# Substitutions in a minibinder against a Hungatella signaling protein

The target is a Hungatella signaling protein, possibly a single domain of it: MIKITNQANLKFQMMSDNLQVGILKCRIDEYLSIEEMNDGFVQLSGYTAEDMEHCFKNRLSACIYEEDLSVFQSLQAGIAQGKIYATAEYRITGKDTEIRWYRLLALTQFDDTGKPSSAIGIIFNIDDGCDYIQGYLIGKPVPPDQFKR

The starting binder is a helical protein of 72 residues: MEELTEEQLRRARVIIALAMAGEDVDDDDDPDDIFDPDNLGPRARDVYEAIEEDPYKPKQFEIFEQVWEFIQ

Co-folded model of the target and the binder:
């Protein structure tokens, strides 16, 4: 197989081969209580739906690393006030006890009266630390900042 | 699962691009406007175009179908 040397092909191939996407459906409450999740979230966090129910009362906020809870709460407040979508980066303590950085996009769903009724969460692990501005890599999210690592 | 329409695939691709790029909404745009790829910021647009140009799309369709199932 001829190796792909094109920058665009390399970026996209990494995304296609390694993309793990956590997808959640949540109620818009202060916890963003999870109503539904895909296998991608299990692979990213290690928590099955049963774990979330029994250990965390289905509360996404319960998985958030303690020092990042205020970031999560700010995102939730925006969604509850009717922002169409919001993003945040924060840490989650996985089932294996490892603390990893995740990026969440929360997309607001509205009921028939125009009131926020649920949120769809799209979650990526961003621990690997590629600077998309400098190197432009596809398939691995860039950390929220490129502080001196 | 039902096969997604081209519009549904496009919207899911925009959502994935926004999530990967980390760009916030700057204003109170119409919800349909956020699904227009012409409204993407430069980082999200770069990701969106890379996804669209992928010659191997079966993996993308699985992700896009899951995104769309949850949005429905």
């Amino acid at each position: 197989m001829i190796k792909i040397t094109n920058q665009a092909n390399l970026k996209f191939q990494m995304m296609s081969d390694n993309l793990q996407v956590g997808i959640l459906k949540c109620r818009i409450d202060e916890y963003l209580s999870i109503e539904e999740m895909n296998d991608g979230f299990v692979q990213l966090s290690g928590y099955t739906a049963e774990d979330m129910e029994h250990c965390f009362k289905n509360r996404l906020s319960a998985c958030i690393y303690e020092e990042d809870l205020s970031v999560f709460q700010s995102l939730q407040a925006g969604i509850a006030q009717g922002k169409i979508y919001a993003t945040a980066e924060y840490r989650i303590t996985g089932k294996d006890t490892e603390i990893r950085w995740y990026r969440l996009l929360a997309l607001t769903q509205f009921d028939d009266t125009g009131k926020p009724s649920s949120a769809i969460g799209i979650i990526f692990n961003i621990d690997d630390g590629c600077d998309y501005i400098q190197g432009y890599l596809i398939g691995k999210p860039v950390p929220p900042d490129q502080f001196k690592r | 699962m039902e096969e997604l329409t081209e519009e549904q695939l496009r919207r899911a691709r925009v959502i994935i691009a926004l999530a990967m790029a980390g760009e916030d909404v700057d204003d109170d745009d119409d919800p349909d406007d956020i699904f227009d790829p012409d409204n993407l910021g430069p980082r999200a647009r770069d990701v969106y175009e890379a996804i669209e140009e992928d010659p191997y799309k079966p993996k993308q369709f699985e992700i896009f179908e899951q995104v769309w199932e949850f949005i429905q």

The site is a largely nonpolar face of the target's strands, with neighboring helices and loops. At the start, binder helix 1 lies on target Leu105, Ile122 and Phe124, helix 2 covers Ile84 and Tyr85, and helix 4 reaches the region around Ile23 and Asn38.

All structures and outcomes here are computed, and none is measured. Each design is built on the best one so far, the reference, and compared with it.

## E23L/D46A

E23L/D46A impairs predicted binding and is dropped. In the reference, binder Glu23 hydrogen-bonds to target Tyr85 through its backbone, and Asp46 has no lasting contact. Leucine could make the same backbone bond, so the contacts do not explain why the variant cannot be placed reliably.

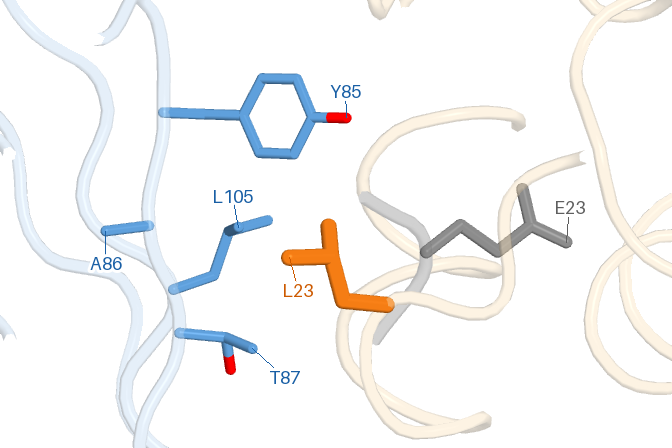
E23L near target Tyr85, Thr87 and Leu105, with the old side chain gray, the new one orange and target residues blue. Only one of the repeated predictions is pictured each time, with dashes for its possible hydrogen bonds; some don't hold up in repeat predictions, and the text doesn't count them.

## L18A/F70H

Predicted affinity worsens with L18A/F70H, so the reference stays. Binder Leu18 rests on target Tyr85, while Phe70, on helix 4, spans target Ile23 to Lys25, Glu36 to Asn38, and Ile120. The variant has no dependable pose, perhaps because both replacements offer less nonpolar surface.

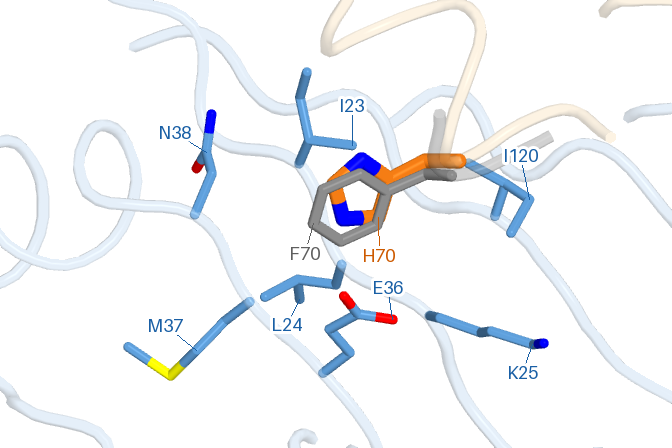
F70H, overlaid on the reference pose, with target Ile23, Met37 and Ile120.

## F35L/Q60Y

If the binder takes on F35L/Q60Y, its predicted engagement is about unchanged, and the pair is not kept. Binder position 35 has no stable contact with either side chain, but Tyr60 reaches target Leu19, which Gln60 does not. The binder shifts, bringing Ile15 onto target Leu107 and breaking Asp24's hydrogen bonds to target Thr87. These changes may offset each other.

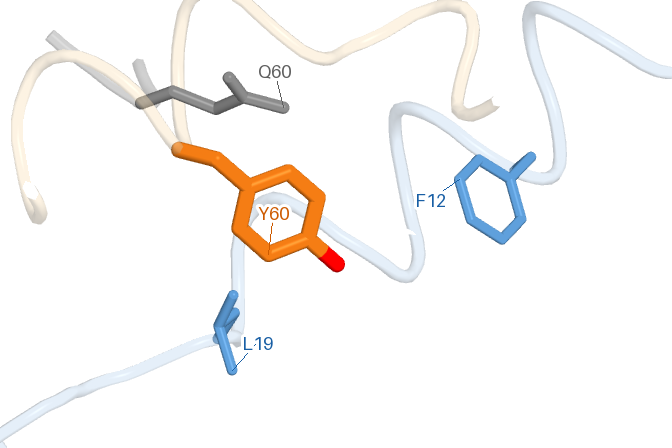
Q60Y with target Phe12 and Leu19.

## P31A/Q66K

With P31A/Q66K, predicted affinity falls and the reference stands. Binder Pro31, on helix 2, sits against target Ile84, and Gln66 hydrogen-bonds to target Asn38. Alanine removes the ring, and lysine's side chain cannot accept a hydrogen bond. Either could explain the variant's uncertain placement.

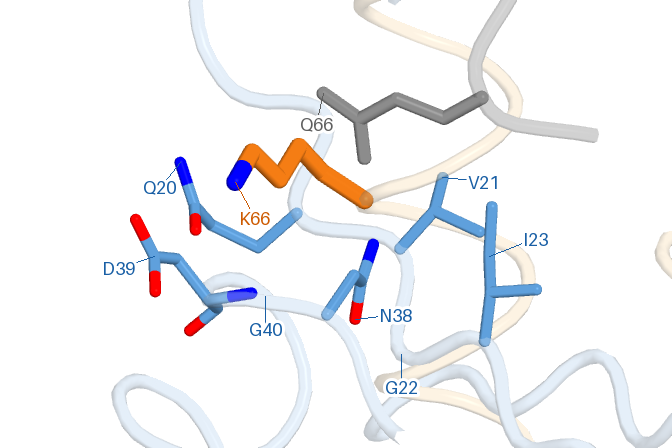
Q66K, overlaid on the reference pose, with target Asn38 and Asp39.

## A19V/F70L

A19V/F70L against the reference: the predicted advantage goes to the reference. Binder Ala19 nestles among target Leu105, Ile122 and Phe124, where a branched side chain may not fit. Leucine at 70 remains hydrophobic but lacks phenylalanine's broad, flat face. No trustworthy pose emerges to separate these effects.

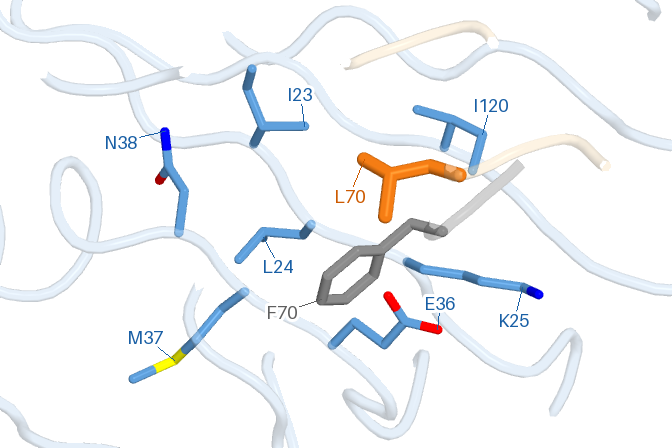
F70L with target Ile23, Met37 and Ile120.

## V67I/I71L

V67I/I71L improves predicted binding and becomes the reference. Both substitutions are on helix 4. Binder Ile67, like the valine, only grazes target Ile23 and Ile122, while position 71 moves from target Leu107 to Ile120 as the pose adjusts. Better seating of the helix is a plausible cause, though neither substitution is tested alone.

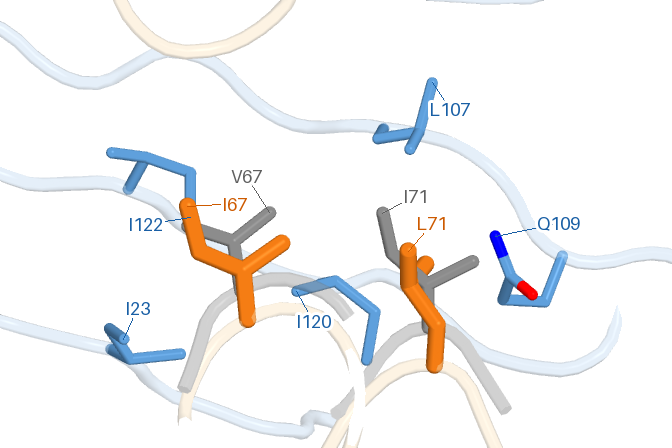
V67I and I71L with target Ile23, Leu107, Ile120 and Ile122.

## M20R/K57N

Predicted affinity improves with M20R/K57N, and both are carried forward. Binder Arg20 keeps methionine's packing on target Phe124 and its backbone hydrogen bond to target Arg103, but gives up target Met15. Arginine's long stem can evidently serve as a packing surface. Binder Asn57 brushes Met15, where lysine had no regular contact, and Leu18 loosens from target Tyr85. These contacts do not readily explain the gain.

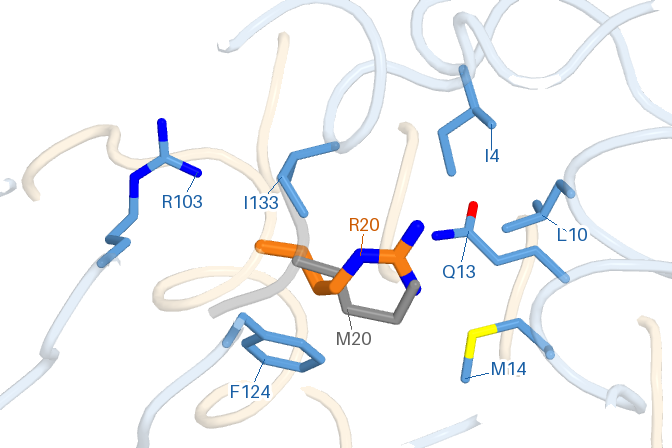
M20R with target Leu10, Gln13, Met14, Arg103 and Phe124.

## Q60R/F70V

If the binder takes on Q60R/F70V, its engagement is expected to be severely impaired, so the reference holds. Binder Gln60 has no persistent contact to lose, whereas valine is much too small to cover Phe70's patch around target Ile23 and Met37. The variant finds no reliable pose. Losing the ring is the likelier cause, although the added charge may contribute.

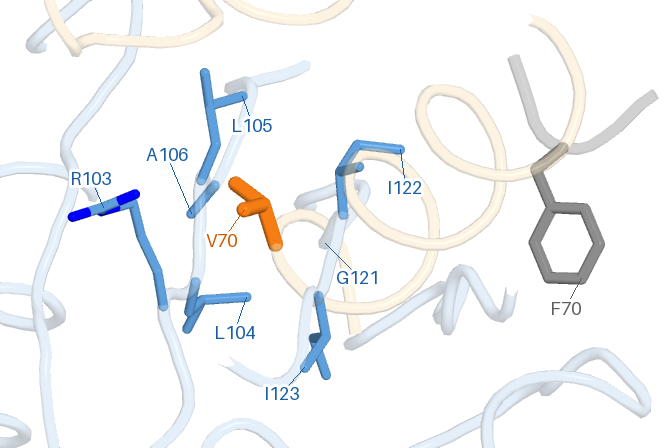
F70V, overlaid on the reference pose, with target Arg103, Leu105 and Ile122.

## D46Y/A50P

With D46Y/A50P, predicted affinity falls sharply and the pair is discarded. Neither binder position holds a steady contact in the reference, yet the variant cannot be placed with confidence. Both lie in helix 3, and proline, which lacks a backbone NH, may disrupt that helix.

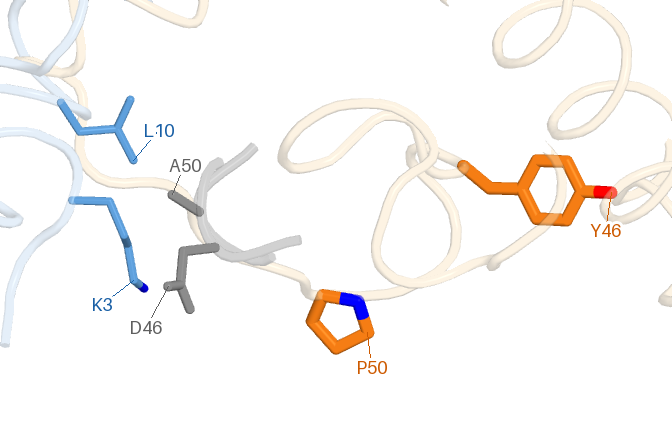
D46Y and A50P, overlaid on the reference pose, with target Lys3 and Leu10.

## I51L/K59R

I51L/K59R against the reference: the predicted advantage goes to the variant, which takes over. Binder Leu51 meets target Met14, where isoleucine made no lasting contact. Arg59 keeps lysine's packing on target Leu19 and adds contact with Asp17, a hydrogen bond to the Leu19 backbone and a salt bridge to Asp39. Its guanidinium group suits such clustered acceptors.

More of helix 3 engages too: binder Val47 meets target Leu10, Ala50 meets Met14, and Glu53 pairs with Lys11. The gain probably reflects this wider interface.

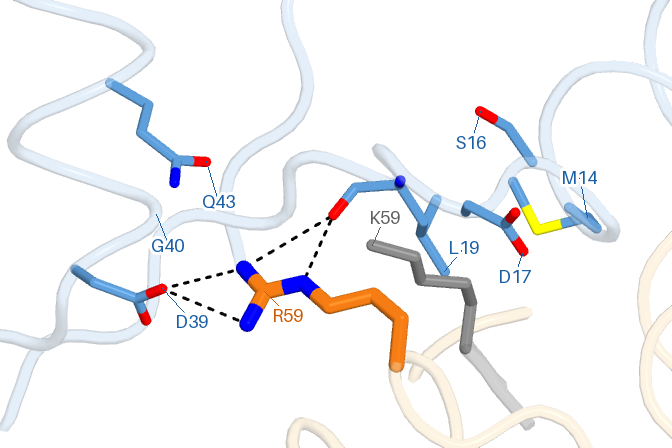
K59R with target Asp17, Leu19 and Asp39.

## L18I/D26A

L18I/D26A leaves predicted binding about level and is not adopted. Binder Ile18 settles on target Leu105, which leucine only skims, and loop position 26 stays uninvolved. That gain may be cancelled elsewhere: binder Arg20 and Arg59 lose salt bridges to target Asp131 and Asp39, respectively, and Phe35 leaves target Leu107.

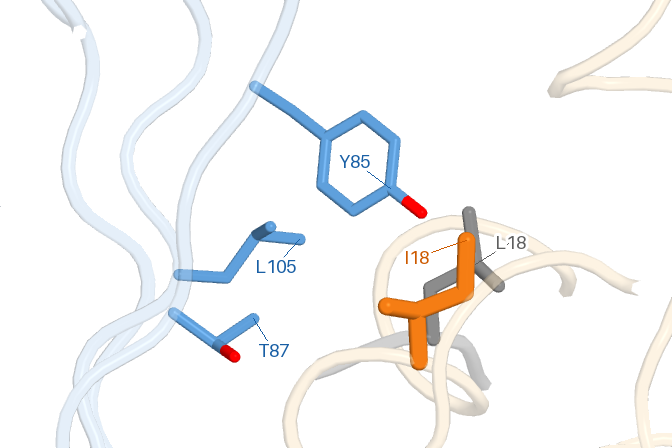
L18I with target Tyr85, Thr87 and Leu105.

## A21T/L71M

Predicted affinity improves with A21T/L71M, making this the reference. Binder Thr21 makes only glancing contact with target Leu10, Arg103 and Asp131, as alanine did with Arg103. Met71 trades target Ile120 for Leu107 and Gln109, a reach that suits its long, flexible side chain. Binder Ile67 now packs on target Ile23, while Phe70 releases Ile120. The contacts suggest that repacking of helix 4 matters more, but Thr21 may share the credit.

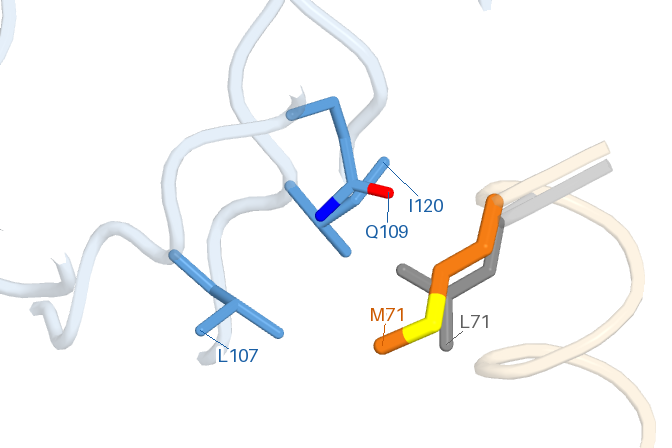
L71M with target Leu107, Gln109 and Ile120.

## R43A/L51P

If the binder takes on R43A/L51P, its predicted engagement is far weaker, and the reference is retained. Binder Arg43 lies against target Gln7 and forms a salt bridge with Asp131, whereas alanine just grazes Tyr132. Pro51 loses target Met14 and may distort helix 3. The binder shifts, and although the Glu23 backbone bonds to target Tyr85, Arg20 loses target Leu10, Gln13 and Met14. Both ends of helix 3's grip appear compromised.

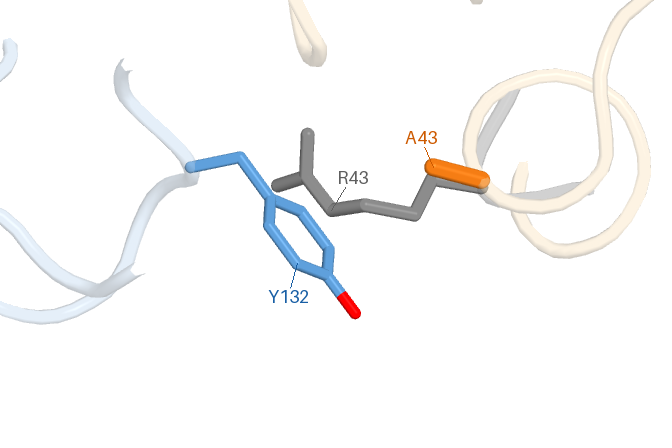
R43A, with the reference binder overlaid on the new pose, near target Tyr132.

## L18R/F35Y

With L18R/F35Y, predicted affinity drops steeply, so neither is kept. Binder Leu18 lightly touches target Tyr85 and Leu105, and Phe35 by now packs on target Ile84 and Leu107. The variant has no settled pose, possibly because a charge and a hydroxyl are costly to bury here. Its designs with nonpolar Ile18 or Leu35 held level.

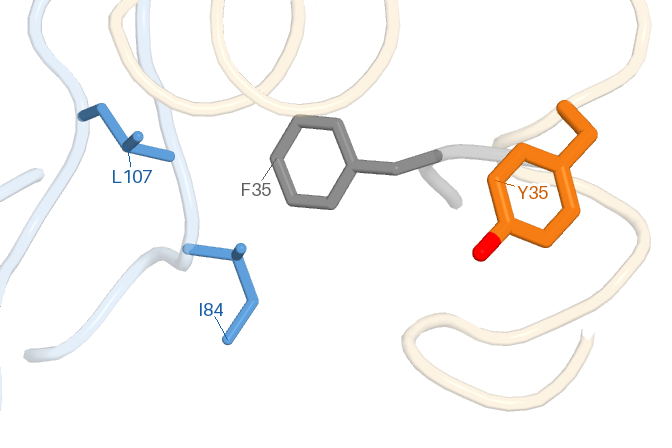
F35Y, overlaid on the reference pose, with target Ile84 and Leu107.

## I34L/D46A

I34L/D46A against the reference: the reference has a large predicted advantage and stays. Binder Ile34 packs on target Ile84 and Tyr85, and Asp46 now lies against target Lys11. Neither replacement keeps those contacts. The pose changes, also separating binder Ile63 from target Ile23 and Met71 from target Gln109. Isoleucine's particular shape may matter, but Asp46 is also replaced in two earlier losing designs, so the cause is unresolved.

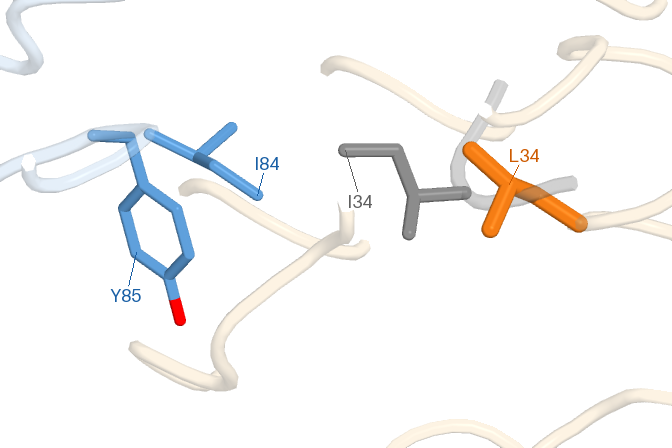
I34L with target Ile84 and Tyr85.

## A19I/D24S

A19I/D24S impairs predicted binding and is set aside. Binder Ile19 keeps alanine's contacts and adds target Arg103 and Leu104, including a backbone hydrogen bond to Arg103. Ser24 loses aspartate's hydrogen bond to target Tyr85. The binder shifts, gaining packing at Leu18, Gln60 and Phe70, but Ile16 leaves target Phe124 and Arg20 leaves target Leu10 and Gln13. Extra bulk at 19 may displace helix 1, which would also fit the valine result.

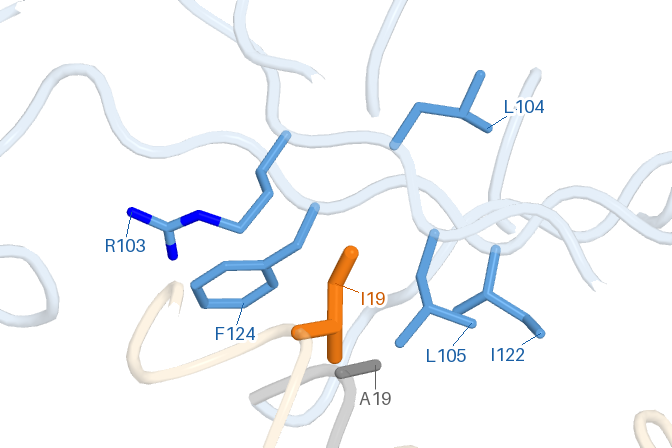
A19I with target Arg103, Leu105, Ile122 and Phe124.

## The best design

The best design is the one reached with A21T/L71M: MEELTEEQLRRARVIIALARTGEDVDDDDDPDDIFDPDNLGPRARDVYEALEEDPYNPRQFEIFEQIWEFMQ

It carries M20R, A21T, I51L, K57N, K59R, V67I and I71M. Its predicted binding is far better than the starting binder's, and its interface is modelled with confidence.

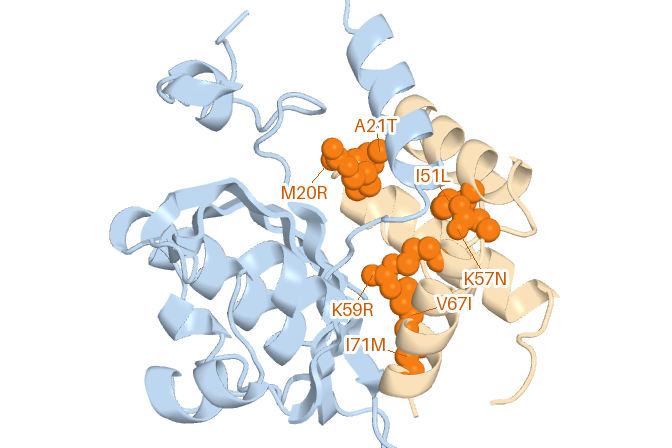
The final complex, with the target pale blue, the binder pale orange and side chains that differ from the start as orange spheres.

## What this target wants

The predictions favor closely fitted nonpolar side chains over the target's strands. These include a small Ala19 against target Leu105, Ile122 and Phe124, and an aromatic Phe70 over target Ile23 and Met37. Binder Pro31, Ile34 and Phe35 cover target Ile84, while Ile67 packs on target Ile23 and Met71 reaches target Leu107. Binder Val47 and Leu51 extend the packing to target Met14.

Around that core, the models favor arginines at binder positions 20 and 43 for target Asp131, and at 59 for target Asp39. Binder Asp24 and Gln66 supply hydrogen bonds to target Tyr85 and Asn38, respectively.

The predictions argue against shrinking Phe70, enlarging Ala19, putting proline in helix 3, adding polarity at 18 and 35, or replacing Ile34 or Asp46. Every substitution comes paired with another, so these preferences remain inferences about individual positions.